Side-chain replacements in a minibinder against a Caulobacteraceae antibiotic biosynthesis monooxygenase

The target is an antibiotic biosynthesis monooxygenase from Caulobacteraceae, or possibly one domain of it. Its binding site is mainly helical, with additions from loops and strands.

Target sequence: MKVIVAGSVRVQPGSLERFLPHMREMLDASRAEEGCIVYSYAEDVADPGLIRVFEVWRDRGALTAHFQTEHMAKWRALWPEFGVSERSITAYDVADERVI

Starting 94-residue minibinder: SEKKRARDVEKFIKIIDKLRKVVIKDKKMSEKKKKEIFKEFKEVKKELRELKKKLGSKEFEVILFLLARRVLKAVKGQGDQYSDLQFEIIEIFL

The two are predicted to dock like this:
Amino acid sequence: MKVIVAGSVRVQPGSLERFLPHMREMLDASRAEEGCIVYSYAEDVADPGLIRVFEVWRDRGALTAHFQTEHMAKWRALWPEFGVSERSITAYDVADERVI
Amino acid sequence: SEKKRARDVEKFIKIIDKLRKVVIKDKKMSEKKKKEIFKEFKEVKKELRELKKKLGSKEFEVILFLLARRVLKAVKGQGDQYSDLQFEIIEIFL
């Protein structure tokens, strides 16, 4: 059963440009994981610094493995420097899906 | 918030206690491995109680995350009976 992880986080105003290279590294490393189907960050066009998070994982085991990667540890360690706050993230178990 | 942080620590401690019960009942795991896991759980719980005294620390989230990784590593690759509790740990960090 696939898992969708979706929501938002806030990055300290004025820090986003410096944070972008680290975000790209995290995206690239996460997208290379066997169990990663989708991994994306997008800045909300109406709210600078609000980063929309959208991830799709093959199953719960893939998401659990993601949390044990070295790139995740490195990523989380950067959060105080860039003022990552206001996390609002939800995991959804996908009961059904269709291409439309 | 410091209130959410305190709840997260308490939730994590409860999950560790549930994992300990699963380890006790695991017939495929050696007694040596069980002792190693129990030692790690005891050390992580000790660190969690110390972290709960520092709810305002800017390092709180990183330390909590690293402690969670220690627990996940200790039970990594053990049968399906562990997977729901491992995911409950992950939910703390979503």

All structures and outcomes described here reflect a computational view of the interface, and none is a laboratory measurement. The target site combines nonpolar L63, F67, M72, A73, A77 and P80 with polar R60, T64, Q68, E70 and R76. The binder meets it with V62, F65, R69 and L72 on helix 3, F87, I90 and F93 on helix 4, and the terminal L94. Each step modifies the reference, meaning the best design so far, and is compared with it. Replacements are always in the binder, and target residues are labelled as such.

In step 1, K73→I is predicted to boost affinity. The helix 3 lysine only grazes target Q68, whereas isoleucine rests against it, suggesting that a branched nonpolar side chain covers the glutamine better. Binder K76 and Q86 also gain contacts with target Q68 and T64, respectively, while binder R69 loses a hydrogen bond to the target F67 backbone. This variant becomes the reference.

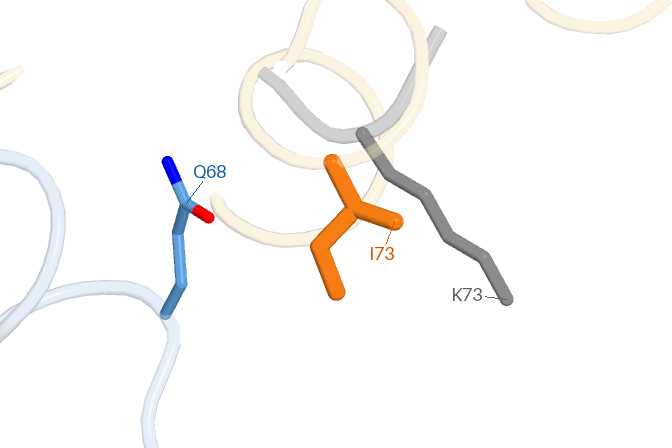
K73→I beside target Q68, with the old side chain in gray, the new one in orange and the target in blue. These views use one predicted model apiece and draw its polar contacts as dashes; the text follows the consensus of the predictions, so the two can differ.

In step 2, K76→E + F87→I reduces modelled target engagement. Loop position 76 still touches target Q68, but position 87 keeps only target R60 and loses target L63. Isoleucine may be too short to span both, although the charge reversal at 76 could also contribute. Neither replacement is kept.

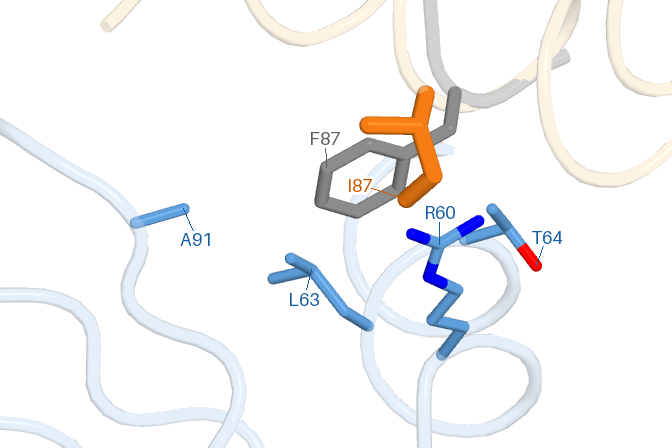
F87→I with target R60, L63, T64 and A91.

In step 3, F65→Q + R69→L gives a large decrease in predicted binding and is discarded. Binder F65 lies against target F67, M72, A73 and R76, whereas glutamine offers only a hydrogen bond to the last of these. Removing binder R69 sacrifices a salt bridge to target E70 and a hydrogen bond to the target Q68 backbone. The binder shifts, and its new leucine occupies the patch vacated by the phenylalanine, apparently without making up for the losses.

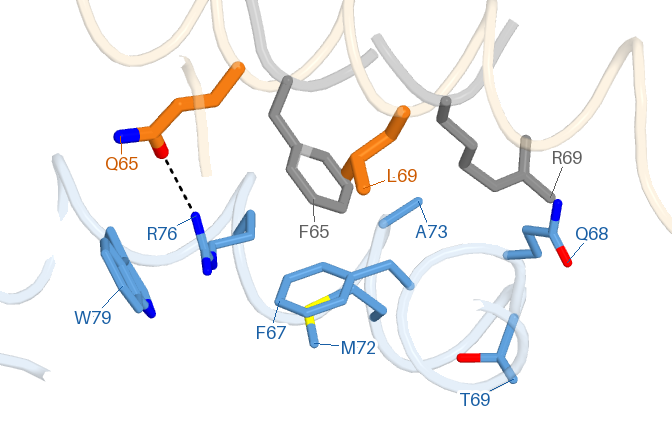
F65→Q + R69→L with target F67, Q68, M72, A73 and R76 among the surrounding residues.

In step 4, V62→A + F93→Y is computed to be strongly destabilizing for binding. Alanine retains target P80 but no longer reaches target A77. Tyrosine stays on target F67 and hydrogen-bonds to target R76 through its side chain instead of its backbone. Lost nonpolar coverage or a poorly accommodated hydroxyl could be responsible, and the reference stands.

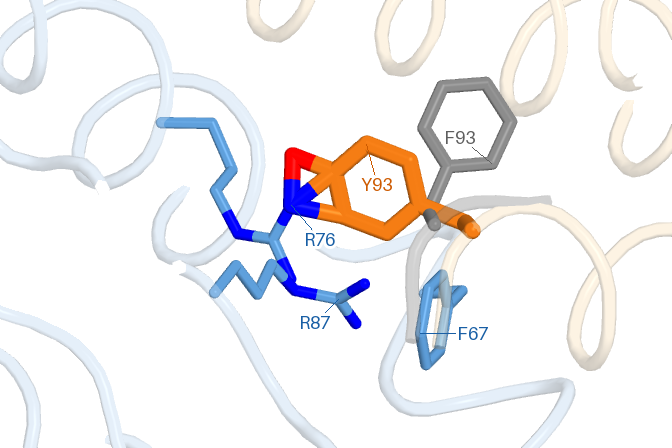
F93→Y with target F67, R76 and R87.

In step 5, the I90→V + F93→L variant is predicted to perform better than the reference. Valine preserves the contacts with target L63, T64 and F67, and leucine remains against target F67. Binder L94 gains contact with that ring and a backbone hydrogen bond to target R87. Smaller side chains may let the end of helix 4 settle more favorably, though neither can be credited alone. Both are carried forward.

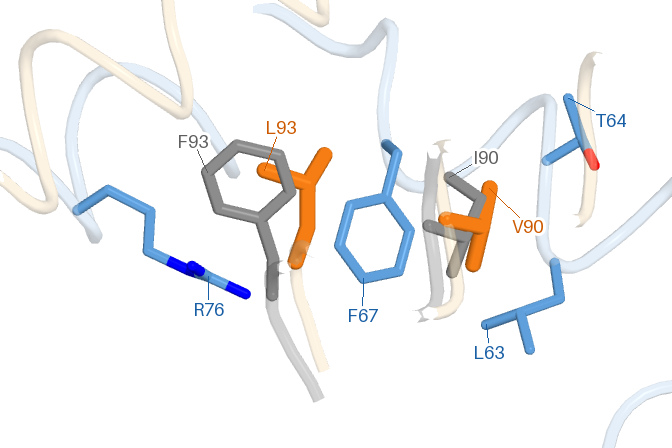
I90→V + F93→L with target L63, T64, F67 and R76.

In step 6, F65→Y + L93→E leaves predicted affinity about the same. Tyrosine keeps the ring contacts and adds a hydrogen bond to the target F67 backbone, while glutamate forms a salt bridge with target R76. The cost of removing water from these polar groups may offset their new bonds. The pair is not adopted.

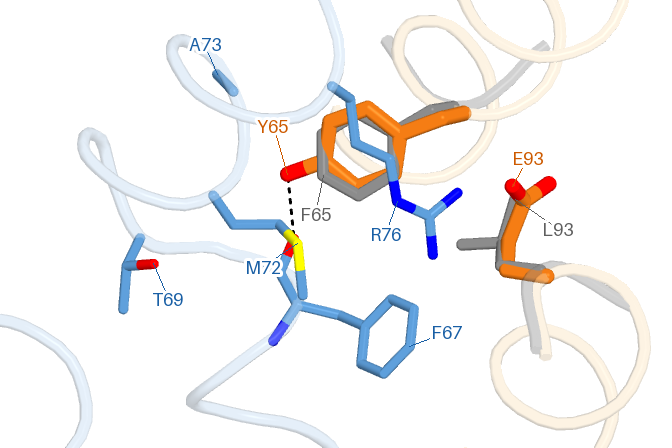
F65→Y + L93→E with target F67, T69, M72, A73 and R76.

In step 7, F87→E lowers modelled engagement and is dropped. Glutamate remains against target R60, and binder E91 gains a salt bridge to that arginine, but contact with target L63 disappears. Charge pairing seems a poor substitute for nonpolar coverage here.

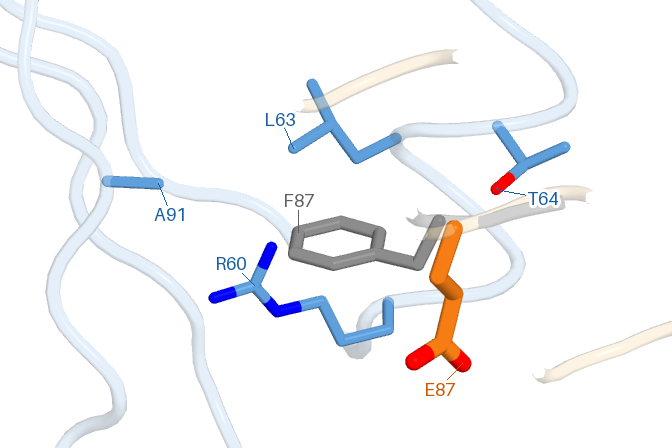
F87→E with target R60, L63, T64 and A91.

In step 8, D84→E produces essentially no change in predicted binding. The helix 4 aspartate only brushes target R60, and glutamate finds no lasting partner, as would suit a peripheral position. Aspartate stays.

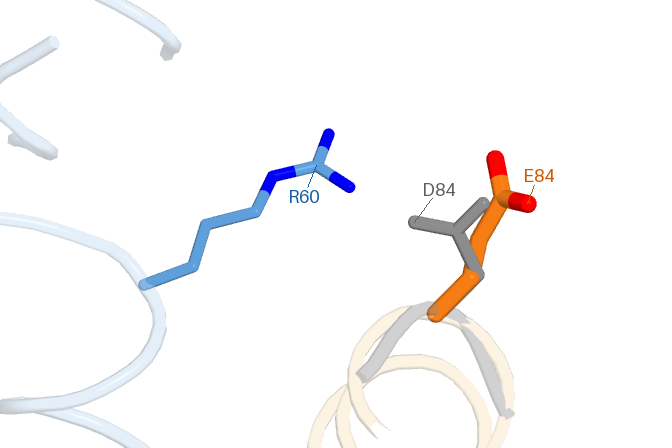
D84→E near target R60.

In step 9, F87→Q is computed to destabilize binding and is set aside. Like isoleucine and glutamate, glutamine touches target R60 but misses target L63. Because it is neutral, the result points to loss of the aromatic ring more than to charge.

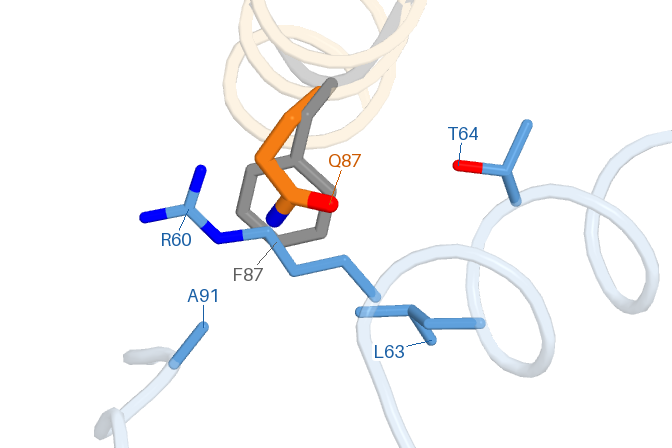
F87→Q with target R60, L63, T64 and A91.

In step 10, the R69→N variant is predicted to perform far worse than the reference. Arginine lies along target Q68 and A73 and hydrogen-bonds to the backbone of target Q68 and T69. Asparagine trades all of this for a hydrogen bond to the target F67 backbone, and binder I73 loses contact with target Q68. The short side chain probably leaves this surface uncovered, and arginine is retained.

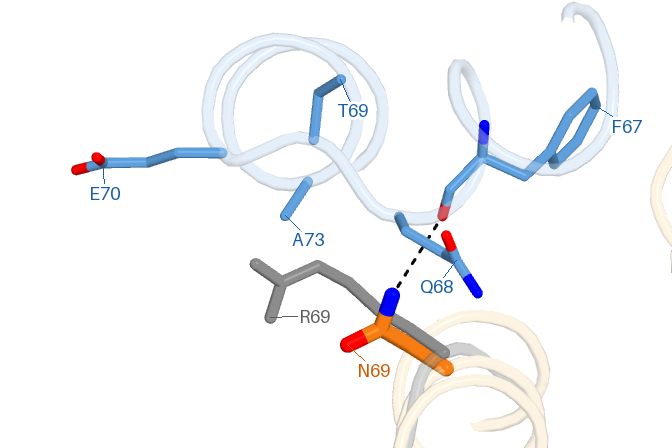
R69→N with target F67, Q68, T69, E70 and A73.

In step 11, V62→Y + R69→Y roughly preserves predicted affinity, and the reference is unchanged. Binder Y62 holds target R76 and A77 but not P80. Binder Y69 lacks the arginine's hydrogen bonds yet still covers target Q68 and A73. Set against asparagine, this suggests that reach and surface contact account for much of the value of position 69.

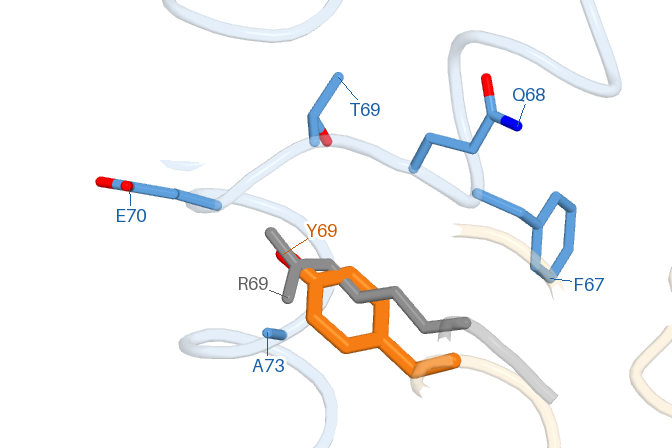
R69→Y with target F67, Q68, T69, E70 and A73.

In step 12, K58→L + K76→L weakens modelled engagement and is not kept. The two loop lysines lean on target P80 and Q68, respectively, and the leucines scarcely reach either. The pair may simply add nonpolar surface without burying it.

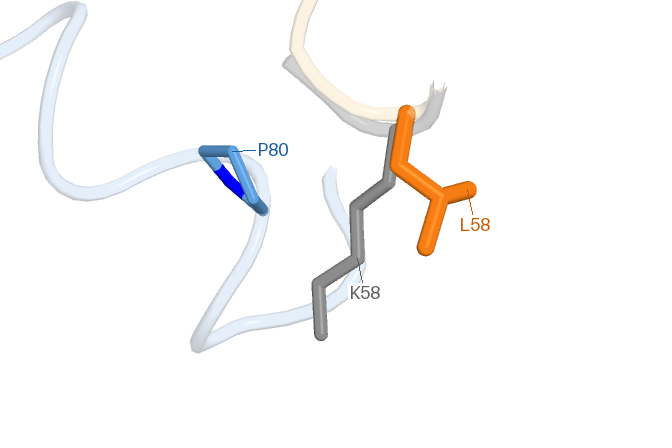
K58→L near target P80.

In step 13, K58→N brings no appreciable change in predicted binding, and lysine stays. Asparagine also gives up most of the contact with target P80, so that loss alone is unlikely to explain step 12.

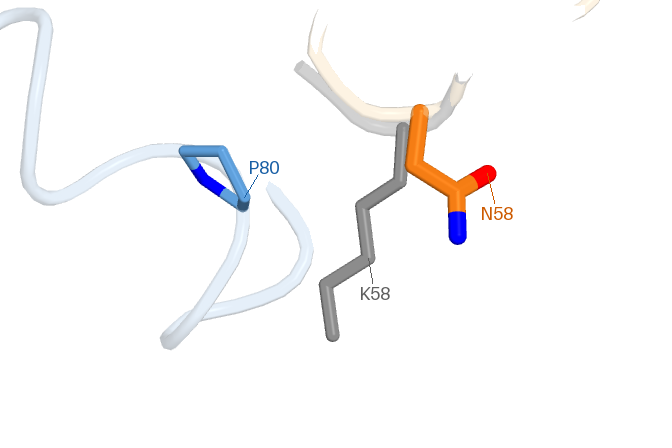
K58→N near target P80.

In step 14, L72→Q + F87→I is computed to destabilize binding severely and is rejected. Glutamine still meets target Q68, but position 87 again loses target L63. Binder I73 also parts from target Q68, and binder R69 loses its hydrogen bond to the target T69 backbone. Weakening both helices' contacts at once may explain the size of the drop.

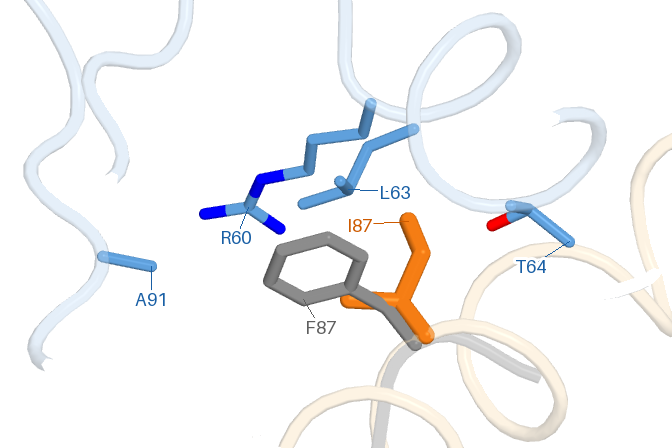
F87→I with target R60, L63, T64 and A91.

In step 15, the L93→H variant is predicted to bind less well than the reference, so leucine remains. Histidine keeps the contact with target F67 and the backbone hydrogen bond to target R76, and adds another to target R87. These contacts do not explain the decline.

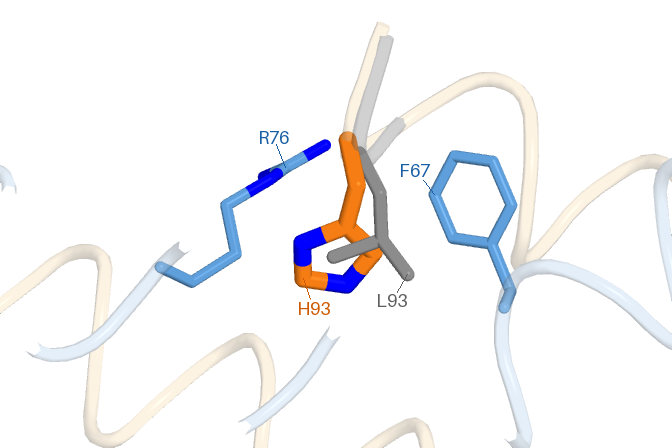
L93→H with target F67 and R76.

In step 16, L66→V + F87→R compromises predicted affinity and is discarded. On helix 3, valine loses a marginal contact with target A73. The new arginine misses target L63 and puts a positive charge beside target R60. Salt bridges appear from binder R69 to target E70 and from binder E91 to target R60, but apparently do not compensate. Earlier steps make position 87 the likelier cause, though it is not isolated here.

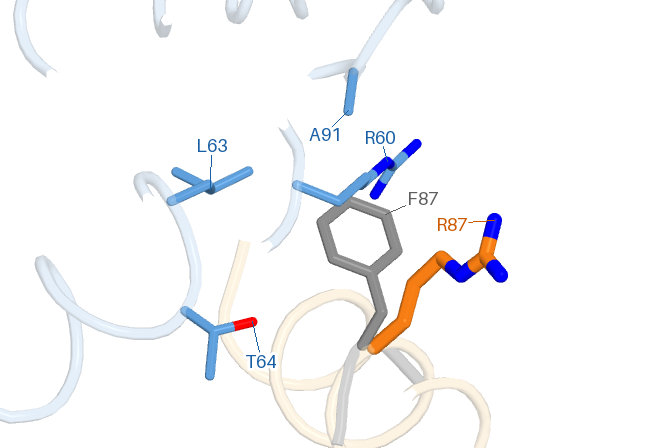
F87→R with target R60, L63, T64 and A91.

In step 17, V62→Y alone gives modelled engagement comparable to the reference and is not adopted. Tyrosine again keeps target R76 and A77 while releasing target P80, suggesting that a larger side chain fits without offering an advantage.

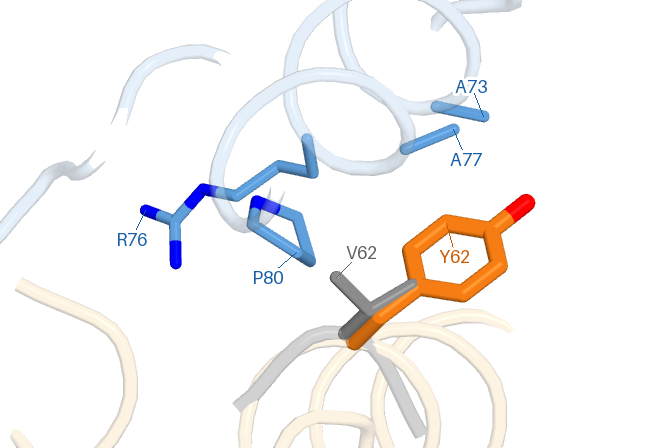
V62→Y with target A73, R76, A77 and P80.

In step 18, F12→I + K76→A increases predicted binding and is carried forward. Position 12 on helix 1 has no persistent target contact before or after, and alanine at 76 touches target Q68 less than lysine does. Binder R69 gains a salt bridge with target E70. The direct contacts do not explain the gain, which may arise indirectly from either replacement.

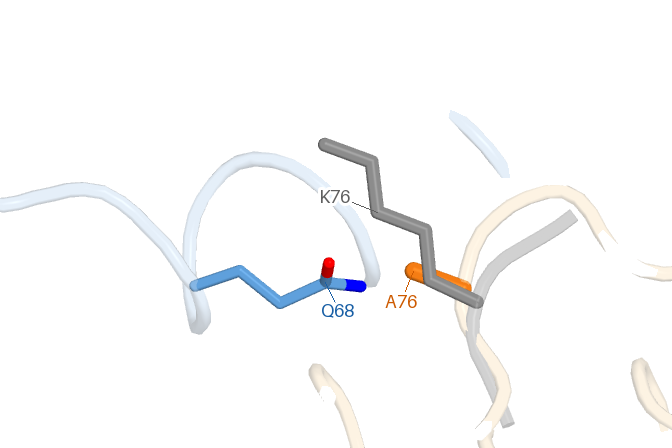
K76→A near target Q68.

The best design overall is that of step 18, which carries F12→I + K73→I + K76→A + I90→V + F93→L. It is predicted to bind far better than the starting design, and its interface is modelled with confidence.

Final sequence: SEKKRARDVEKIIKIIDKLRKVVIKDKKMSEKKKKEIFKEFKEVKKELRELKKKLGSKEFEVILFLLARRVLIAVAGQGDQYSDLQFEIVEILL

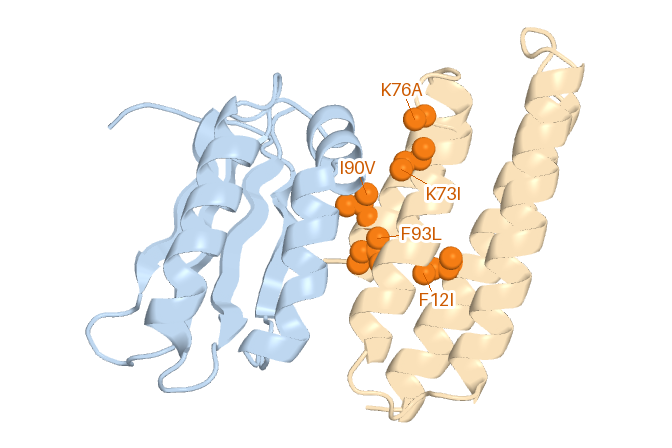
The whole final complex, with the target in pale blue, the binder in pale orange and side chains that differ from the start as orange spheres.

The predictions favor a binder whose two contacting helices cover the nonpolar surface around target F67 and lie closely against target Q68. On helix 3, they favor an aromatic ring at 65, nonpolar leucine and isoleucine at 72 and 73, and a large side chain at 69 that spans target Q68 and A73. Arginine does this while adding polar bonds, and tyrosine appears tolerated. Position 62 accepts valine or tyrosine, both of which reach target A77. On helix 4, they favor phenylalanine at 87, the only residue tested that touches both target R60 and L63, together with the compact pairing of valine at 90 and leucine at 93.

The predictions disfavor polar or charged replacements at 87, asparagine at 69 and histidine at 93. Isoleucine at 87, alanine at 62, glutamine at 65 or 72, tyrosine at 93 and leucine at 58, 69 or 76 also warrant caution, although each is tested only within a pair. An added hydrogen bond or salt bridge is not by itself expected to improve binding, particularly when it comes at the cost of close side-chain contact.